Biochemist: The target is a DUF4907 domain-containing protein from Flavobacterium.

Target sequence: MKIQSIRVNTGWGYIISINNKIIIKQTIIPAISESKSFKSEKEALAVGRLVLDKLNSDNSPTITKNELVLLKIRI

Starting nanobody, numbered sequentially: QWQLVESGGGLVQAGGSLRLSCTASGFTLSTWLVGWYRQTAGNEREWVAFISVEGNTVYADSVKGRFTISRDNAKNTVYLQMNSLKPEDTAVYYCAASDLITGLSSWGQGTPVTVSS

Co-folded model of the target and the binder:
């Protein structure tokens, strides 16, 4: 599995790919009520890394508000 | 009530085939990431296959070329077609669905698959 950032008009997102196929493309911060992109590449990759780790384990690849807080993601 | 229900597991001889089904009730799978995982006794679950919202499919190296994941949105169902089964494919197979925008997720209860030599 590979992770990369993506720049969009409203900020940053992340892409997770397997064998050059995009399986996740997330351009907004998950688990919040507003449709906002990440304010920086670093924040997008931090959340994307957690999603990737969850895909490889026995957890759902979803992100909670508490995880956003723990990763210090600006909303 | 949100549920995922797996079916189609059972006992099969090596070289045989099974098709697993994962049907959602209470929510629509068409906009969710769906994956199959499996777990052998005493081990952590491992991912087997994913199908994206756009229909892109990916497989673990151990099943590539033998397993096929597909989605039938009209039946709110995701399938795992398992061909050329091997004894090492013996596991409990779990369907998992995730809405990556809202953070909601659901897991099925699992369907056992036993492949005898």
């Amino acid at each position: 599995m590979k992770i990369q950032s993506i720049r969009v008009n409203t900020g940053w997102g992340y892409i997770i790919s397997i064998n050059n196929k995009i399986i996740i493309k997330q351009t907004i911060i998950p688990a919040i009520s507003e449709s906002k992109s990440f304010k920086s590449e670093k924040e997008a990759l931090a959340v994307g890394r957690l999603v990737l780790d969850k895909l490889n384990s026995d957890n759902s690849p979803t992100i909670t508000k508490n995880e956003l807080v723990l990763l210090k993601i600006r909303i | 009530q949100w549920q995922l229900v797996e079916s189609g597991g059972g006992l099969v001889q090596a070289g045989g085939s099974l098709r697993l089904s994962c049907t959602a009730s209470g929510f629509t799978l068409s906009t969710w990431l769906v994956g199959w995982y499996r777990q052998t006794a005493g081990n952590e679950r491992e991912w087997v296959a994913f199908i994206s919202v756009e229909g892109n499919t990916v497989y673990a190296d151990s099943v590539k070329g033998r397993f096929t994941i597909s989605r039938d949105n009209a039946k709110n169902t995701v399938y795992l077609q398992m061909n050329s089964l091997k004894p090492e494919d013996t596991a409990v197979y779990y369907c998992a669905a995730s809405d990556l925008i809202t953070g909601l997720s659901s897991w099925g209860q699992g369907t056992p698959v036993t492949v005898s030599s």

Structural biologist: All structures and binding effects here are predicted from modelled interfaces, not measured.

Biochemist: Summarise the binding consequence of the nanobody substitutions F50L and D99N.

Structural biologist: Greatly enhanced predicted binding, so this mutant becomes the baseline. In CDR2, Phe50 rests against target Ile18, Ile23 and Leu55, which leucine only grazes. In CDR3, residue 99 hardly reaches target Thr62 either way. Elsewhere, contacts form with target Pro61 and Asp58, while hydrogen bonds to Ser60 and Thr62 disappear. These changes don't clearly explain the gain, and neither substitution can be credited alone.

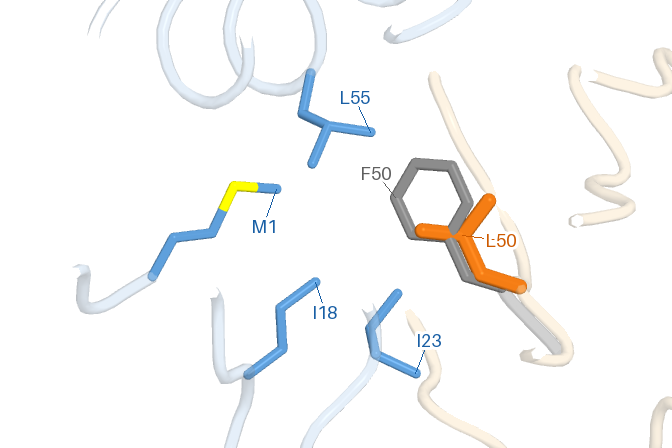
F50L beside target Met1, Ile18, Ile23 and Leu55, with the old side chain gray, the new one orange and target residues blue. The close-ups each come from a single predicted structure, whose polar contacts are dashed; the discussion ignores those that don't recur across predictions.

Biochemist: Choose one label for S105L: beneficial, detrimental or neutral.

Structural biologist: Detrimental, by prediction. Ser105 in CDR3 skims target Ser60 and Thr62. Leucine packs against both, but binder Ser98 loses its contact with target Pro61. A hydrocarbon may be a poor neighbour for those two hydroxyls.

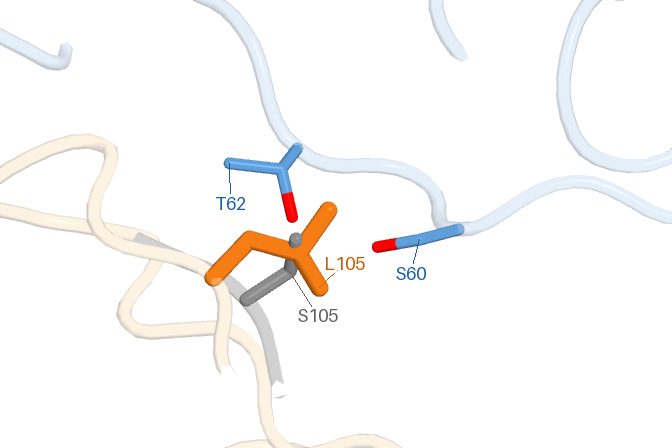
S105L with target Ser60 and Thr62.

Biochemist: Is the V58L mutant a weaker or stronger partner?

Structural biologist: Much weaker, the predictions suggest. Val58 in CDR2 nestles among target Ile18, Lys21 and Ile23, and with leucine the nanobody cannot be placed reliably. Both are hydrophobic, so I infer that valine's compact shape matters.

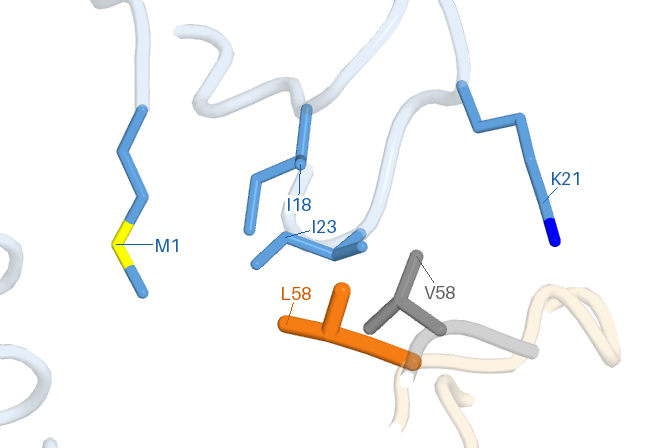
V58L with target Met1, Ile18, Lys21 and Ile23.

Biochemist: What do Y59L and G103T together do to binding?

Structural biologist: They sharply reduce predicted binding. Tyr59 in CDR2 only brushes target Asn19, as Gly103 in CDR3 does target Thr62 and Ile63. The mutant has no dependable binding mode. Threonine's branch might crowd the loop, but losing the tyrosine could matter too.

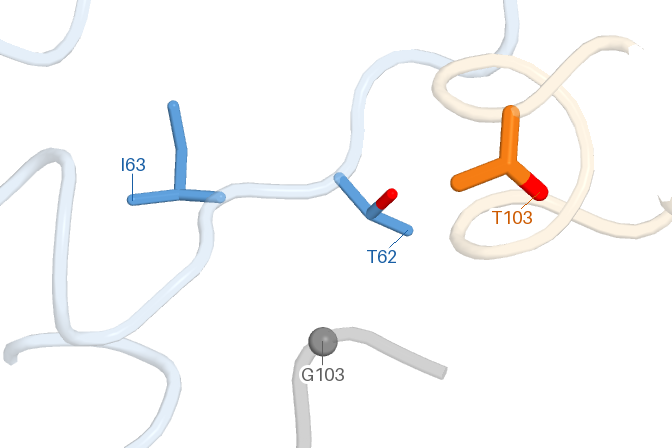
G103T laid onto the baseline pose, with target Thr62 and Ile63.

Biochemist: Is N56G with I101Q beneficial, detrimental or neutral?

Structural biologist: Strongly detrimental in the model. Asn56 in CDR2 hydrogen-bonds to the backbone of target Ile22. Ile101 in CDR3 lies against target Ile28 and makes a backbone-to-backbone hydrogen bond with Ala31. Glycine removes a bonding side chain and glutamine replaces a hydrophobic one, but the resulting complex is uncertain and I can't separate their effects.

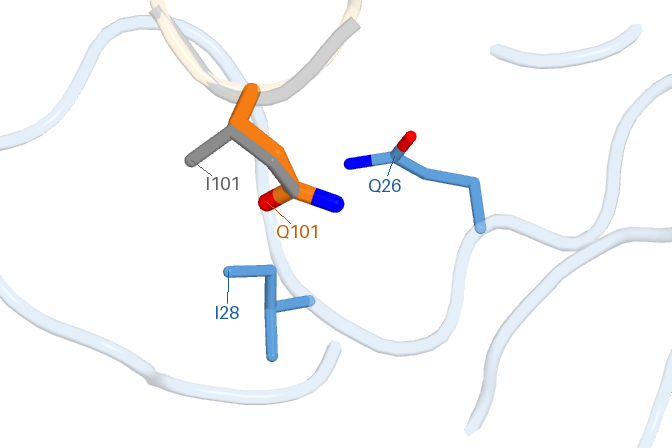
I101Q with target Gln26 and Ile28.

Biochemist: Do S98F and G103S make a weaker or stronger partner?

Structural biologist: A stronger one is predicted, and both CDR3 substitutions join the baseline. Ser98 hydrogen-bonds to target Ser60 and touches Pro61. Phenylalanine gives up that bond and packs against both, while binder Trp107 picks up a bond to Ser60. Ser103 reaches further than glycine, meeting target Ala31 and hydrogen-bonding to the Ile63 backbone. An aromatic face suits proline and a hydroxyl suits exposed backbone, so either could contribute.

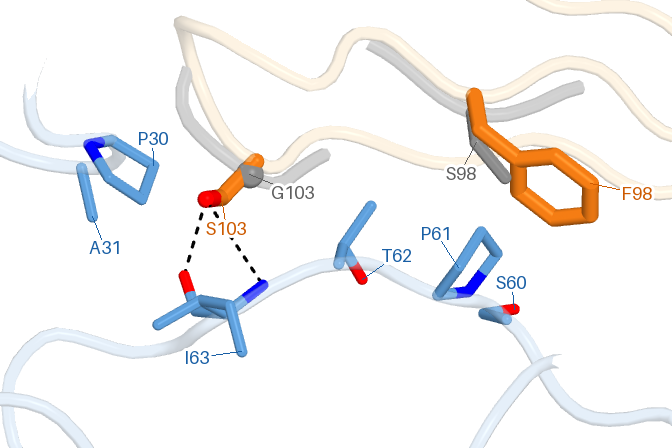
S98F and G103S with target Pro30, Ala31 and Ser60 through Ile63.

Biochemist: From there, summarise the consequence of F98L.

Structural biologist: Greatly reduced predicted binding. Phe98 covers target Ser60 and Pro61, whereas leucine yields no convincing complex. Hydrophobicity alone seems insufficient, and a flat ring probably fits this loop better than a branched chain.

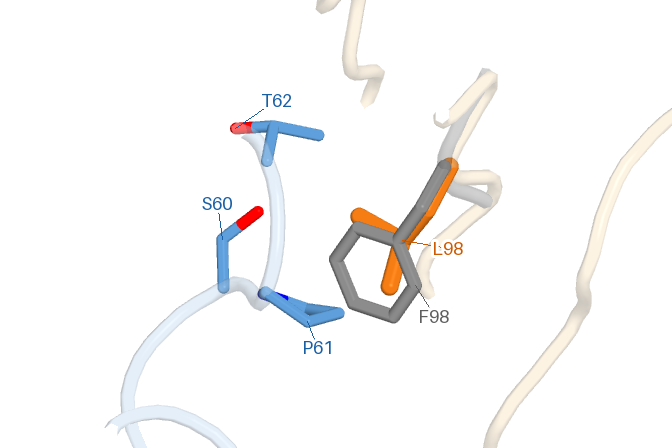
F98L with target Ser60, Pro61 and Thr62.

Biochemist: Which label fits V58I with T102F?

Structural biologist: Highly detrimental, as computed. Ile58 keeps valine's contacts with target Ile18 and Ile23 but loses Lys21, and framework Trp47 comes away from target Met1 and Ile18. In CDR3, Thr102 grazes target Ala31, while phenylalanine finds no steady partner. Extra bulk at 58 may disturb the neighbouring packing, though this pair doesn't isolate it.

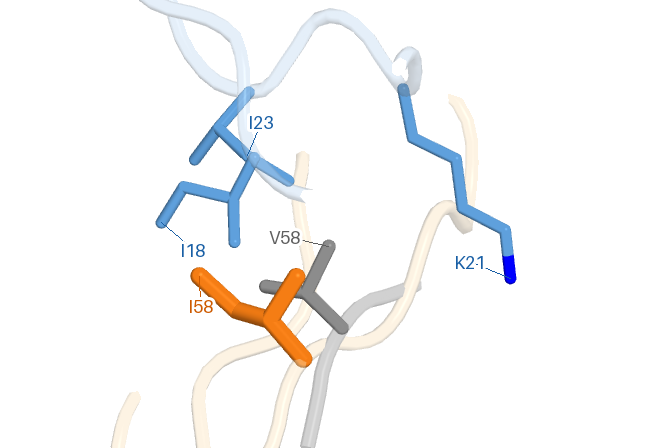
V58I with target Ile18, Lys21 and Ile23.

Biochemist: Is S103Y a weaker or stronger partner?

Structural biologist: Far weaker, by prediction. Ser103 fits against target Ala31 and bonds to the Ile63 backbone, and with tyrosine the nanobody's placement is unresolved. Tyrosine keeps a hydroxyl, but at the end of a ring that is probably too large here.

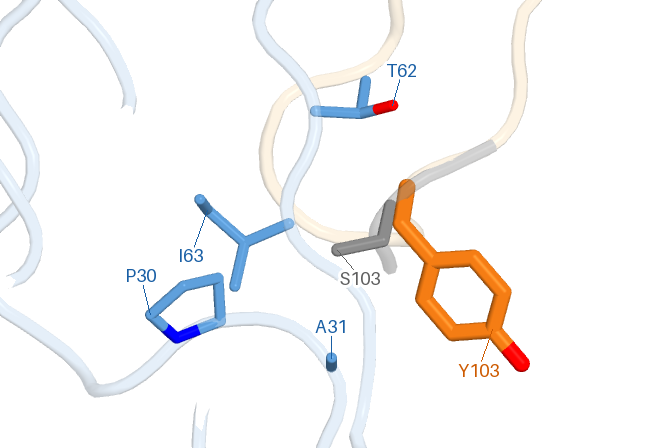
S103Y with target Pro30, Ala31, Thr62 and Ile63.

Biochemist: How does binding respond to S52I with V58M?

Structural biologist: It is predicted to fall steeply. Ser52 and Val58 in CDR2 both touch target Ile23, on a hydrophobic strand. Larger nonpolar residues might overfill that shared space, but there is no trustworthy mutant structure to show it.

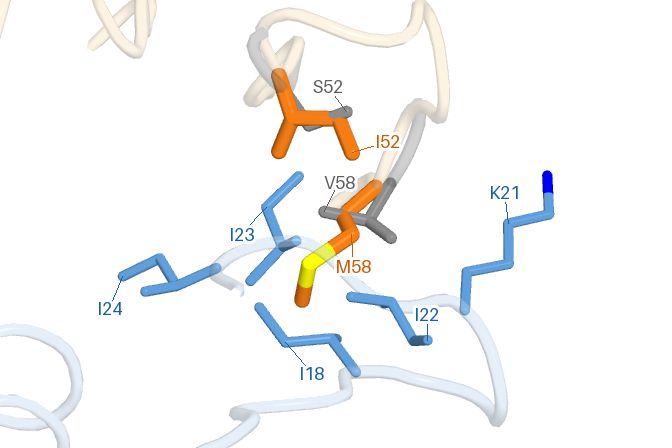
S52I and V58M laid onto the baseline pose, with target Ile18 and Lys21 through Ile24.

Biochemist: Choose a label for S103L.

Structural biologist: Severely detrimental in the predictions, with no reliable pose. Leucine cannot reproduce serine's hydrogen bond to target Ile63, and it needs more room beside Ala31. Like tyrosine, it points to a size limit.

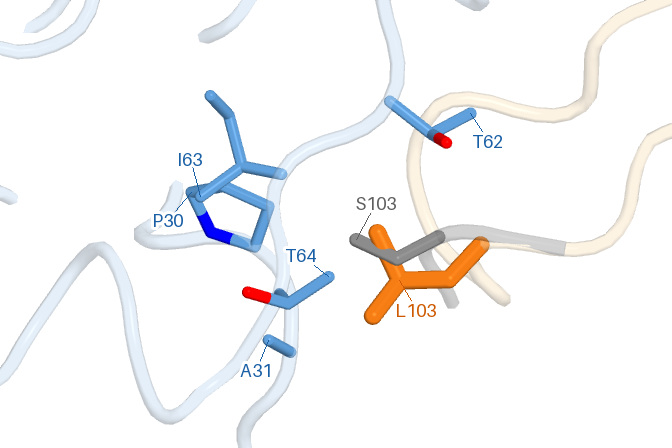
S103L with target Pro30, Ala31, Thr62, Ile63 and Thr64.

Biochemist: And S52Y combined with S103L, weaker or stronger?

Structural biologist: Much weaker, as modelled. The small serines facing target Ile23 and Ala31 both become bulky, and no clear arrangement emerges. S103L is already damaging alone, so this says little about Tyr52.

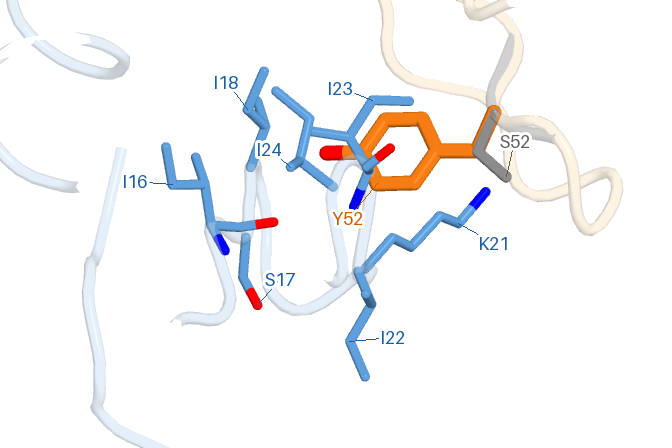
S52Y laid onto the baseline pose, with target residues including Ile18, Lys21, Ile22 and Ile23.

Biochemist: Summarise the binding consequence of I101D.

Structural biologist: Enhanced predicted binding, and this becomes the baseline. Aspartate keeps the backbone hydrogen bond with target Ala31, sits against Ile28 and adds a hydrogen bond to Gln26. Binder Phe98 also extends its packing to target Thr62. A short carboxylate is a good acceptor for glutamine's amide, which plausibly explains the gain.

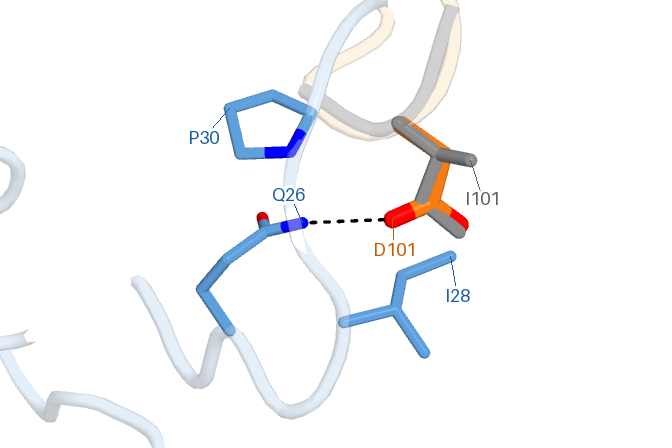
I101D with target Gln26, Ile28 and Pro30.

Biochemist: Is N56W beneficial, detrimental or neutral?

Structural biologist: Strongly detrimental, by prediction. Asparagine's hydrogen bond to the target Ile22 backbone disappears, and tryptophan makes only glancing contact with Ile22 and Ile23. That stretch of strand seems to reward a small polar partner more than a large surface.

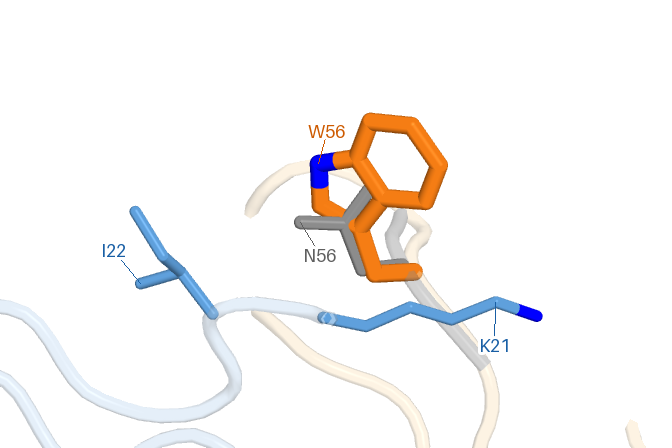
N56W with target Lys21 and Ile22.

Biochemist: Does N56Y with L100F give a weaker or stronger partner?

Structural biologist: Weaker, the model suggests. Leu100 in CDR3 contacts target Ile24 and Pro61, and its backbone bonds to Gln26. Phenylalanine keeps all that and adds target Val51 and Thr62. However, Tyr56 loses the bond to target Ile22, and framework Tyr37 and Trp47 lose contacts with target Asp58. Those losses may outweigh the extra packing, leaving Phe100's own effect unknown.

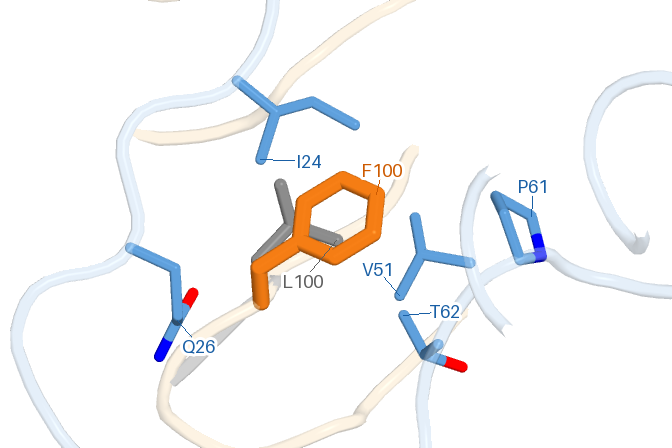
L100F with target Ile24, Gln26, Val51, Pro61 and Thr62.

Biochemist: What is the consequence of L50Y?

Structural biologist: Essentially unaltered predicted binding, so the baseline keeps leucine. Leu50 now rests on target Ile23. Tyrosine also reaches Ile18 and Leu55, but binder Trp47 loses target Met1, perhaps offsetting the gain. The site appears to tolerate either shape.

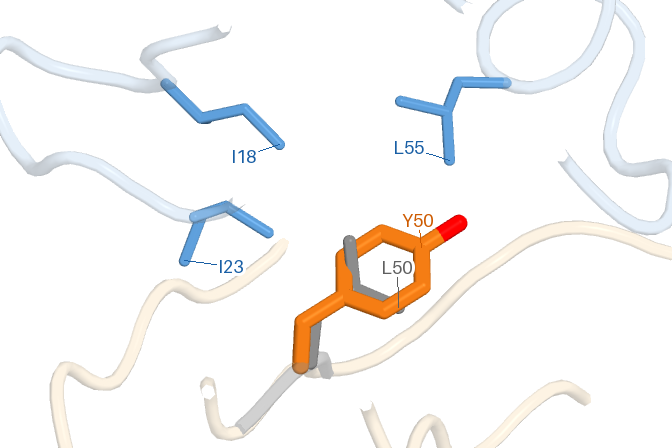
L50Y with target Ile18, Ile23 and Leu55.

Biochemist: Which label goes with F98E?

Structural biologist: Very detrimental, as computed. Glutamate still touches target Pro61 and Thr62 and hydrogen-bonds to Ser60. But framework contacts around target Asp58 rearrange, and binder Trp47 leaves target Ile18. Partly burying a charge in place of the ring probably costs more than the bond returns.

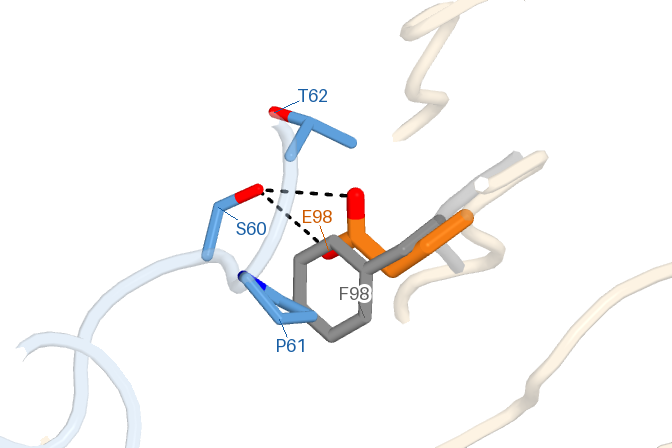
F98E with target Ser60, Pro61 and Thr62.

Biochemist: Is S52V with F98M a weaker or stronger partner?

Structural biologist: Far weaker in the predictions, with no credible placement. Valine adds a branch where serine meets target Ile23, and flexible methionine replaces the ring over target Ser60, Pro61 and Thr62. This fits a preference for phenylalanine at 98, although Val52 may share responsibility.

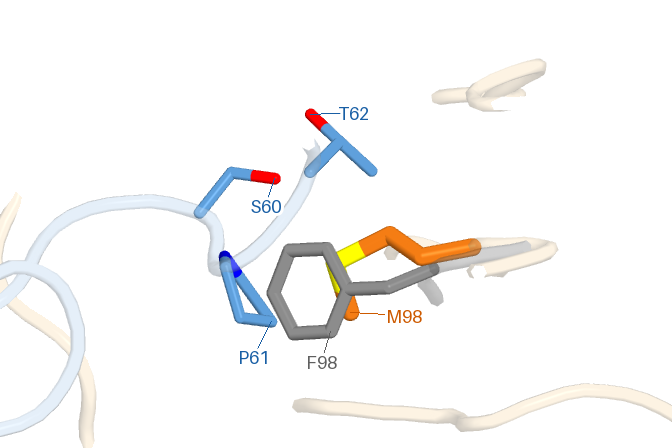
F98M with target Ser60, Pro61 and Thr62.

Biochemist: Which design ranks highest overall?

Structural biologist: The one carrying F50L, S98F, D99N, I101D and G103S. Its predicted binding is far better than the starting nanobody's, and its interface is modelled with confidence.

Its sequence: QWQLVESGGGLVQAGGSLRLSCTASGFTLSTWLVGWYRQTAGNEREWVALISVEGNTVYADSVKGRFTISRDNAKNTVYLQMNSLKPEDTAVYYCAAFNLDTSLSSWGQGTPVTVSS

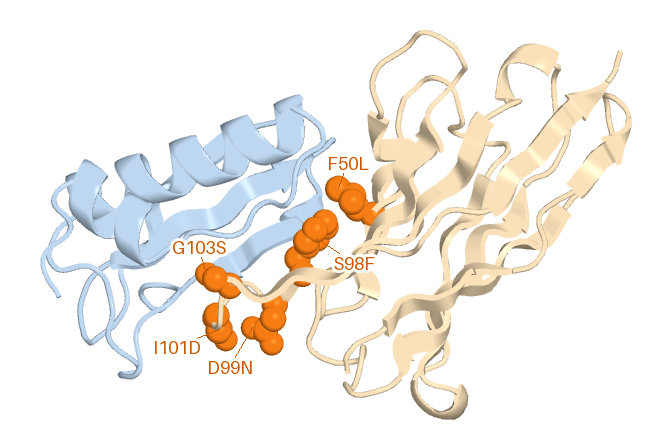
The whole final complex, with the target pale blue, the binder pale orange and side chains that differ from the start as orange spheres.

Biochemist: What does this target want from a binder?

Structural biologist: The predictions favor close-fitting side chains against its isoleucine-rich strands. Binder Leu33, Trp47, Leu50, Ser52 and Val58 cover target Ile18, Ile23 and Ile24 between them, with valine preferred at 58 and tyrosine also tolerated at 50. Binder Asn56 and the Thr57 backbone add hydrogen bonds alongside.

In CDR3, they favor an aromatic ring at 98 over target Pro61, a hydrophobic residue at 100, aspartate at 101 facing target Gln26, and a small serine at 103 beside the target Ile63 backbone. Framework Tyr37, Trp47 and Trp107 engage the target loop at Asp58 and Ser60.

They argue against enlarging binder residues 58 or 103, putting an aromatic at 56 or leucine at 105, and trading the ring at 98 for leucine or glutamate. Bulk at 52 is suspect too, though it only appears alongside other substitutions. Overall, the predictions favor matching shape and well-placed hydrogen bonds over simply adding hydrophobic surface.